A protein surface that sets nonpolar side chains among charged ones poses two problems at once: a binder must cover the greasy patch, and it must compensate the charges it deprives of water. The site considered here, on a protein adenylyltransferase (possibly one domain of it), was of this kind, with a partly hydrophobic helix beside acidic loops. The binder was an antibody Fv. All structures, and all judgments of whether a mutation helped, hurt or preserved binding, were computed rather than measured.

Target sequence: MNDRIEIAKKFAKTIKSDDIKLIMLFGSVARGEDTEESDIDILIVSPNADDLRYKINRIAVDIILEKDEVISPHLMTEEHFNKTKNNPFLTNVLNEGVVIG

Starting Fv: VH: QVQLVQSGAEVKKPGASVKVSCKASGYTSNKNSINWMRQAPGQGLEWMGWIIHFLDYETYADKFQGRVTFTLDTSISTAYMELSRLRSDDTAVYYCARGLLKKKRGAPEKWGQGTLVTVSS VL: DVVMTQSPLSLPVTLGQPASISCRSSQSLLGDFGNNRLHWYLQKPGQSPQLLIYLASNRAWGVPDRFSGSGSGTDFTLKISRVEAEDVGVYYCMQILHLPVTFGQGTKLEIK

Predicted starting complex, target first:
Amino acid sequence: MNDRIEIAKKFAKTIKSDDIKLIMLFGSVARGEDTEESDIDILIVSPNADDLRYKINRIAVDIILEKDEVISPHLMTEEHFNKTKNNPFLTNVLNEGVVIG
Amino acid sequence: QVQLVQSGAEVKKPGASVKVSCKASGYTSNKNSINWMRQAPGQGLEWMGWIIHFLDYETYADKFQGRVTFTLDTSISTAYMELSRLRSDDTAVYYCARGLLKKKRGAPEKWGQGTLVTVSS
Amino acid sequence: DVVMTQSPLSLPVTLGQPASISCRSSQSLLGDFGNNRLHWYLQKPGQSPQLLIYLASNRAWGVPDRFSGSGSGTDFTLKISRVEAEDVGVYYCMQILHLPVTFGQGTKLEIK
Repeated sequence: MNDRIEIAKKFAKTIKSDDIKLIMLFGSVARGEDTEESDIDILIVSPNADDLRYKINRIAVDIILEKDEVISPHLMTEEHFNKTKNNPFLTNVLNEGVVIG
Repeated sequence: QVQLVQSGAEVKKPGASVKVSCKASGYTSNKNSINWMRQAPGQGLEWMGWIIHFLDYETYADKFQGRVTFTLDTSISTAYMELSRLRSDDTAVYYCARGLLKKKRGAPEKWGQGTLVTVSS
Repeated sequence: DVVMTQSPLSLPVTLGQPASISCRSSQSLLGDFGNNRLHWYLQKPGQSPQLLIYLASNRAWGVPDRFSGSGSGTDFTLKISRVEAEDVGVYYCMQILHLPVTFGQGTKLEIK
């Protein structure tokens, strides 16, 4: 359980670049309500999200293989984020989430 | 309770392509991998690669890179493996197998019945 | 690529006697959480492979307790305490820590 926050922070550090505007942990891990079967949900906002998708997903696979934790990355362009930030999904993410990079 | 049913045996000529299907039935998590293996007659198992759909991620063993493509049609729960530019040494039984990424650390547990592909001139 | 080396490759056994199969990897299979990413499969004649042992030592569902796995790091062993006729087939070790996934060469168990 405690290892999941550290895994999320390491993932954020590994993917961090000038192209990424926000990295946010959300979901049951952020709320402290995670169970054995929980994923690590991470929002990633970048103007170049589509160009970064494969690289970010590759790093998520490395974590599955090494640490037995499933990172569920949620990539979104900055334009899409700004257009939908008041919708139910992002309202919940922004209310419960923790900025990690 | 999950079962994987593969398409039937195929006979191909060198230079052709083959597309093997693998349909999953029963309840399943979306946090899984679909692995493809093959086994030449009298030989051992060889991993060809895998697809992890929820990450839009696939990788192929180097030996098959450039000749094999994995796809998944989630609407009918069916994975596909297409192998091109077939050679006689591609004659083998081809298997799909599902691994749950949070259980048994992704070890393939449910295997299809196998599809014999025969490549002969 | 991680090389998985099985010994022996051919294993004739008398019914009721024990059997032991060795698997050695060219790299450590010990993951960060203390689990060895080494698995054993049995392929009975004419059948698809079936998972026998996962994470070096855990029996898969429905596998009899006469099967056991042990080892850590690079050296692993599968044991059958008393071989039965239904145990005939080819045994494979497999690693899924270092891509590409690799198998051992197989050990053919036969009743002599």

Numbering is sequential along each chain and follows no antibody scheme. Binder residues are marked VH or VL, and unmarked residues belong to the target. Each candidate was made from, and compared with, the best design so far, called the parent sequence.

The first candidate carried VL G31D, at a CDR-L1 glycine that only grazed Glu66. The predicted verdict was an impaired binder. The variant could not be placed with confidence, but an added carboxylate may have been unwelcome near Glu66 and Asp68.

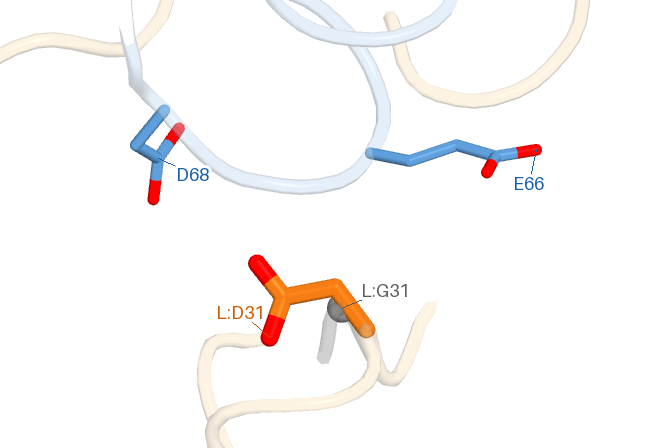
VL G31D is laid onto the parent's pose near Glu66 and Asp68, with the old residue gray, the new one orange and target residues blue. Here and below, any dashes link polar atoms that lie close in one sampled model; some don't hold up in repeat predictions, and the text doesn't count them.

VH Y57I and VL F33Y altered two aromatic residues, the tyrosine lying against Tyr54, Arg58 and Val61, the phenylalanine against Asp3 and Lys67. This candidate was predicted to bind more avidly, and became the parent sequence. Both positions kept their partners, while VH Ile57 added Asn57 and VL Tyr33 added Ile7. A closer fit to the helices was a plausible cause, though neither mutation could be credited alone.

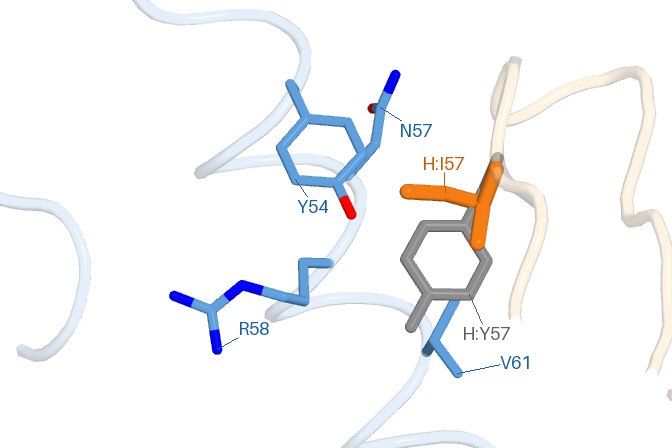
VH Y57I is shown with Tyr54, Asn57, Arg58 and Val61.

The next candidate combined VL Y33F with VL L99Q. The tyrosine had touched Asp3, Ile7 and Lys67, and the CDR-L3 leucine had rested on Leu65. Computed affinity was lowered. VL Phe33 retained only Lys67, and VL Gln99 merely brushed the helix, suggesting that nonpolar packing suffered at one or both sites.

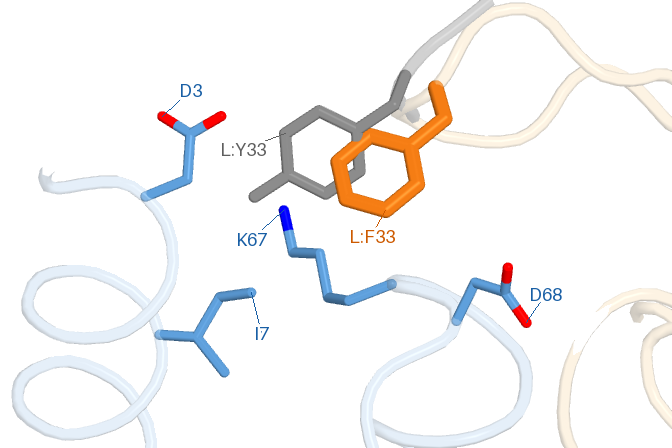
VL Y33F is shown with Asp3, Ile7, Lys67 and Asp68.

VH I57Y, at the isoleucine spanning Tyr54, Asn57, Arg58 and Val61, was paired with VL Y33L, at the ring touching Asp3, Ile7 and Lys67. The model suggested that the pair hindered recognition. VH Tyr57 met the same residues, but VL Leu33 reached only Lys67, and VH Trp50 lost Leu65. The shorter reach of leucine may have contributed.

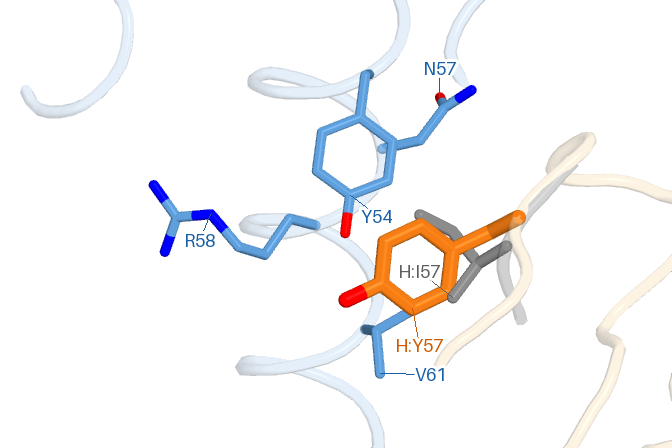
VH I57Y appears beside Tyr54, Asn57, Arg58 and Val61.

VH F54I replaced a CDR-H2 ring that lay on Val70. It was expected to weaken binding. The isoleucine still met Val70, but VH Ile52 and VH Ile57 both lost Val61, while new hydrogen bonds formed to Arg58. The branched side chain perhaps seated the loop less well on the nonpolar surface.

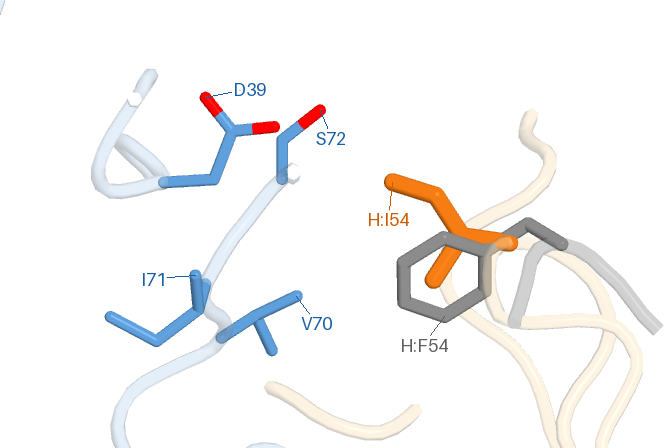
VH F54I is shown with Asp39, Val70, Ile71 and Ser72.

VL D32L removed an aspartate that formed a salt bridge with Lys67 while sitting near the like charge of Glu66, and VL Y33F trimmed the adjacent tyrosine on Asp3, Ile7 and Lys67. Owing to these mutations, the modelled complex weakened. The pose shifted, bringing both new residues against Lys10 and Ile63, while CDR-H2 lost packing on Arg58, Ala60 and Val61. Gains in one loop apparently came at another's expense.

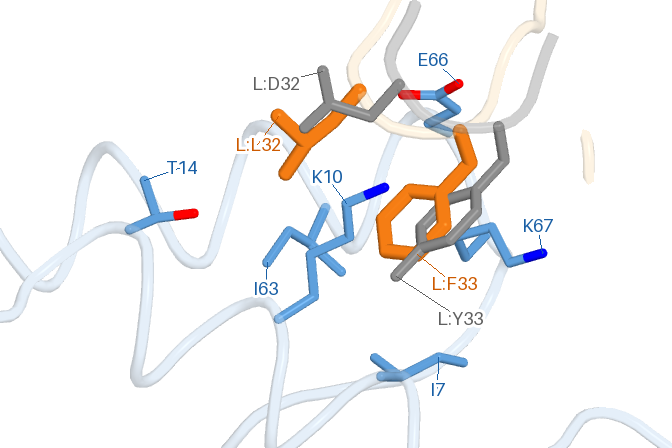
VL D32L and VL Y33F are shown near Ile7, Lys10, Ile63, Glu66 and Lys67, with the old binder laid onto the new pose.

VH K104R changed a CDR-H3 lysine that paired with Glu36 and made a backbone hydrogen bond to Asp68. It came with VL I96L, at the fringe of Leu65. The computed verdict was an improved binder, and both mutations were carried forward. VH Arg104 held no steady contact and VL Leu96 remained marginal, but Asp68 gained a salt bridge from VH Arg105 and a hydrogen bond from VL Asn35. The benefit may therefore have been indirect.

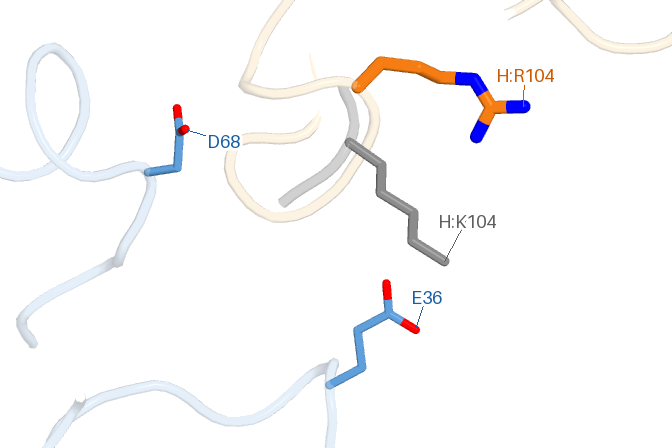
VH K104R is shown with Glu36 and Asp68.

VL L97M and VL L99W replaced two leucines, the first skimming Leu65 and Glu66, the second packed against Leu65. This candidate was predicted to bind far less avidly than the parent sequence. The methionine found no steady partner, and the tryptophan lay against Arg58 instead of Leu65. An indole may have been too bulky for the leucine's place, although its effect was not isolated.

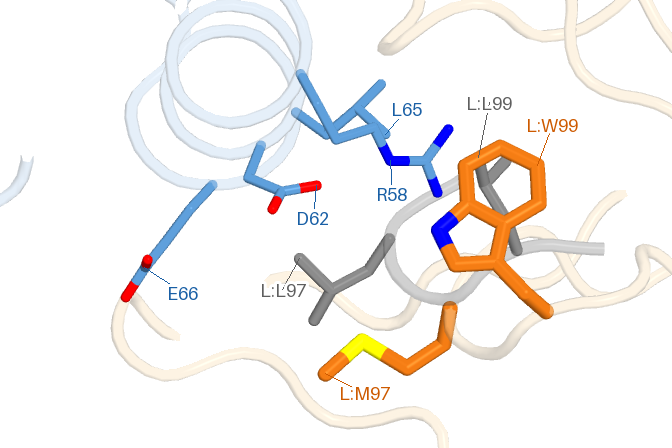
VL L97M and VL L99W appear with Arg58, Asp62, Leu65 and Glu66.

VH W50Y and VL L99F changed the residues that met Leu65 from either chain. Predicted affinity fell. VH Tyr50 made only glancing contact with the helix, VL Phe99 made none that lasted, and VH Leu101 lost Ile64. The patch seemed to require particular shapes as well as hydrophobicity.

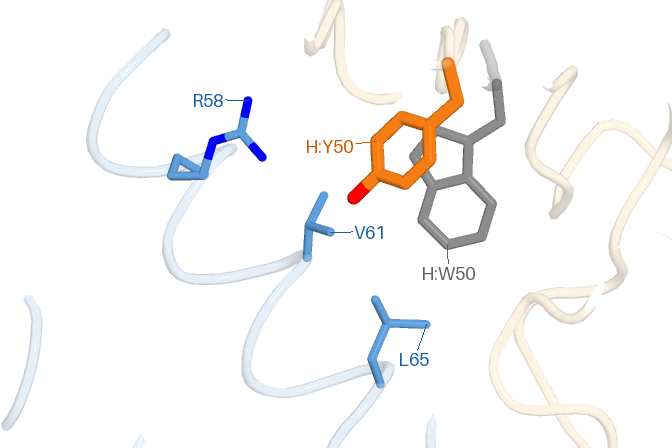
VH W50Y is shown with Arg58, Val61 and Leu65.

VH N32T, at a position without steady target contact, accompanied VL R37L. The arginine had formed hydrogen bonds to the backbone of Leu65 and Glu66 and a salt bridge with Asp68. The model indicated that recognition was greatly hindered. VL Leu37 touched Leu65 but could supply none of these polar bonds, probably leaving oxygen atoms at the helix end poorly compensated.

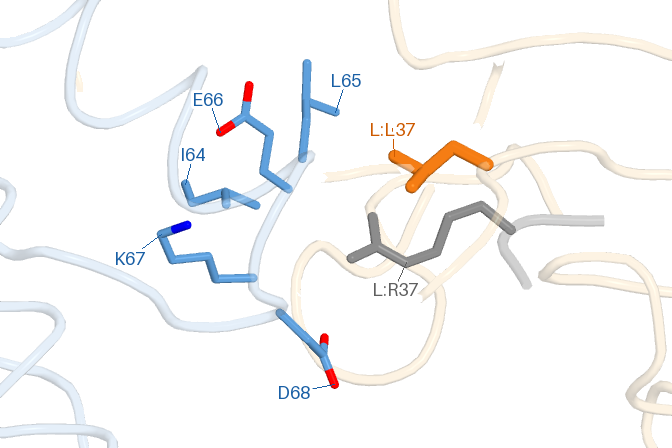
VL R37L is shown with Ile64, Leu65, Glu66, Lys67 and Asp68.

VL D32I and VL Y33E replaced the aspartate paired with Lys67 and the ring lying on Asp3, Ile7 and Lys67. Together they were expected to weaken binding. The isoleucine packed only against Glu66, the glutamate scarcely reached the target, and Asp68 lost its bonds to VL Asn35 and VL Arg37. CDR-L1 appeared to have loosened its hold.

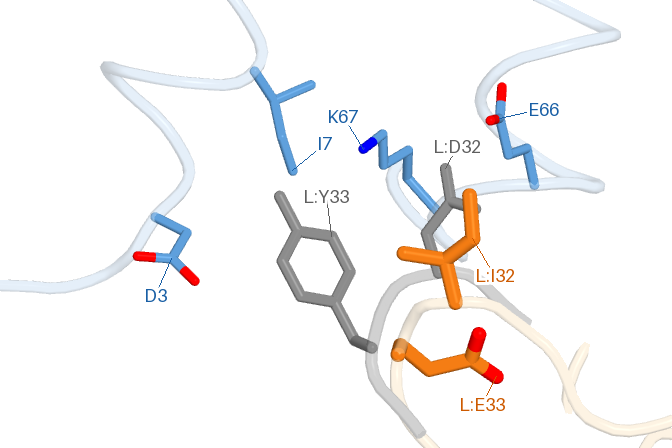
VL D32I and VL Y33E appear with Asp3, Ile7, Glu66 and Lys67.

VL R37N shortened the side chain bonded to Asp68 and the nearby backbone, and VL L99D put a charge where leucine had covered Leu65. With these mutations, the predicted complex weakened. VL Asn37 barely reached Leu65, and VL Asp99 paired with Arg58. The new salt bridge presumably could not repay the lost bonds and packing.

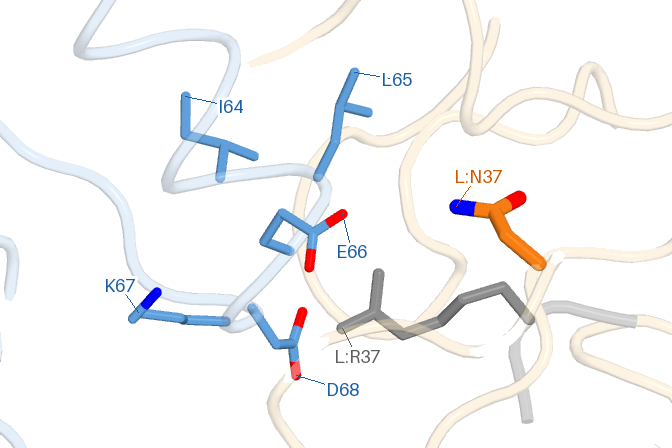
VL R37N is shown beside the target segment from Ile64 to Asp68.

VL R37K alone exchanged that same arginine, the partner of Asp68 and of the Leu65 and Glu66 backbone. The predicted verdict was an improved binder, which became the parent sequence. Lysine kept the salt bridge and the bond to Leu65, though not that to Glu66. Elsewhere, VL Tyr33 gained Asn2 and VH Arg105 lost its salt bridge. A cation seemed to suit this position, but the contacts did not explain the advantage of lysine.

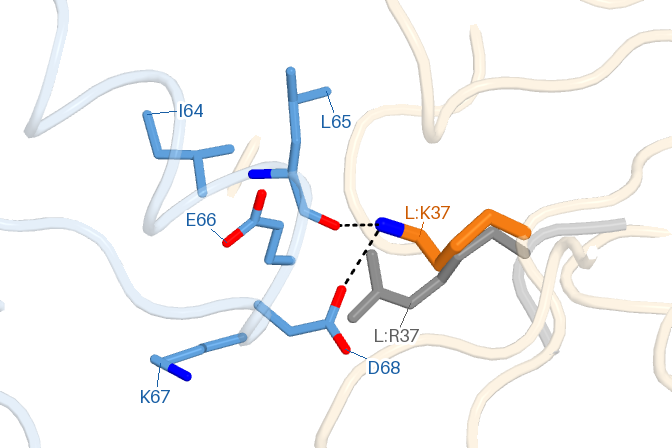
VL R37K is shown beside the target segment from Ile64 to Asp68.

VH N32T was then tried by itself, at the CDR-H1 asparagine that lacked a steady partner. The candidate was expected to bind about as avidly as the parent sequence, and was not retained. Threonine likewise made no lasting contact. This pointed to VL R37L as the likely source of the large loss when the two were combined.

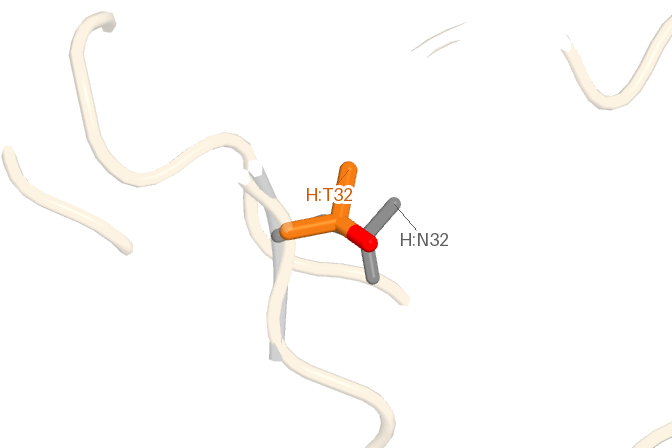
VH N32T is shown with no target residue near enough to be drawn.

VL D32I, also alone, removed the aspartate that paired with Lys67 and shared a backbone hydrogen bond with Glu66. Computed affinity was lowered. Isoleucine kept only the packing against Glu66, so the lost interactions apparently outweighed any relief from repulsion between the two acids.

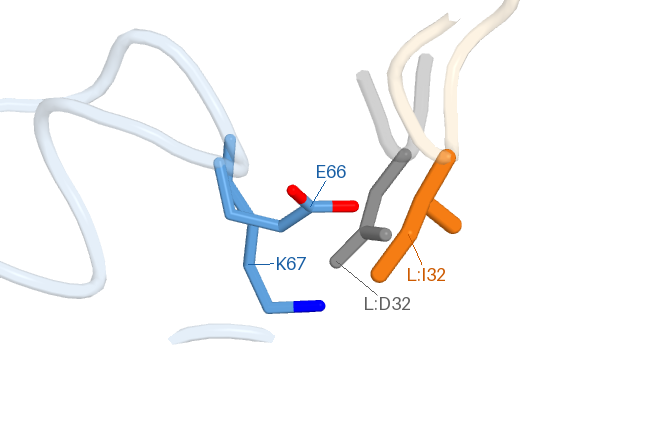
VL D32I is shown with Glu66 and Lys67.

VH R105N replaced a CDR-H3 arginine that rested against Asp68. The model suggested that recognition was essentially unaffected, and the parent sequence was kept. Asparagine formed a hydrogen bond to Asp68, perhaps an even trade for the lost packing.

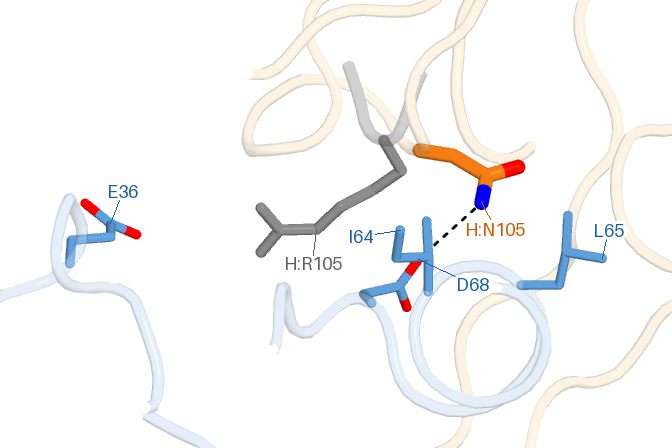
VH R105N is shown with Glu36, Ile64, Leu65 and Asp68.

The best design overall carried VH Y57I and K104R with VL F33Y, R37K and I96L. It was predicted to bind far better than the starting Fv, through a confidently modelled interface.

Final Fv: VH: QVQLVQSGAEVKKPGASVKVSCKASGYTSNKNSINWMRQAPGQGLEWMGWIIHFLDIETYADKFQGRVTFTLDTSISTAYMELSRLRSDDTAVYYCARGLLKKRRGAPEKWGQGTLVTVSS VL: DVVMTQSPLSLPVTLGQPASISCRSSQSLLGDYGNNKLHWYLQKPGQSPQLLIYLASNRAWGVPDRFSGSGSGTDFTLKISRVEAEDVGVYYCMQLLHLPVTFGQGTKLEIK

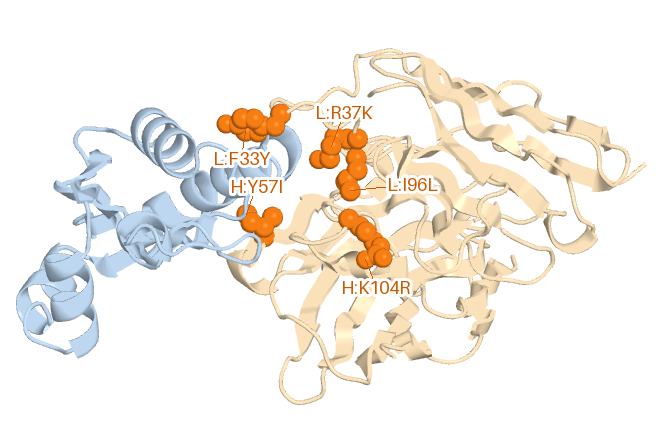
The whole final complex is shown with the target pale blue, the binder pale orange and the side chains that differ from the start as orange spheres.

The predictions favored a closely fitted nonpolar center: VH Trp50 and VL Leu99 on Leu65, VH Ile57 along the helix at Val61, and an aromatic VH Phe54 on Val70. VH Leu55 and VH Leu101 extended this surface, and VH Lys31 and VH Lys102 met the acidic loops, although these were never varied. Around the helix end, the favored set was a cation at VL 37, preferably lysine, for Asp68 and the Leu65 backbone, an aspartate at VL 32 for Lys67, and a tyrosine at VL 33 reaching Ile7. VH 32 and VH 105 tolerated the substitutions tried. The changes to avoid, several of them judged only in pairs, were an acid at VL 31, a hydrophobe at VL 32, loss of the tyrosine at VL 33, an uncharged residue at VL 37, and polar or aromatic replacements for VL Leu99.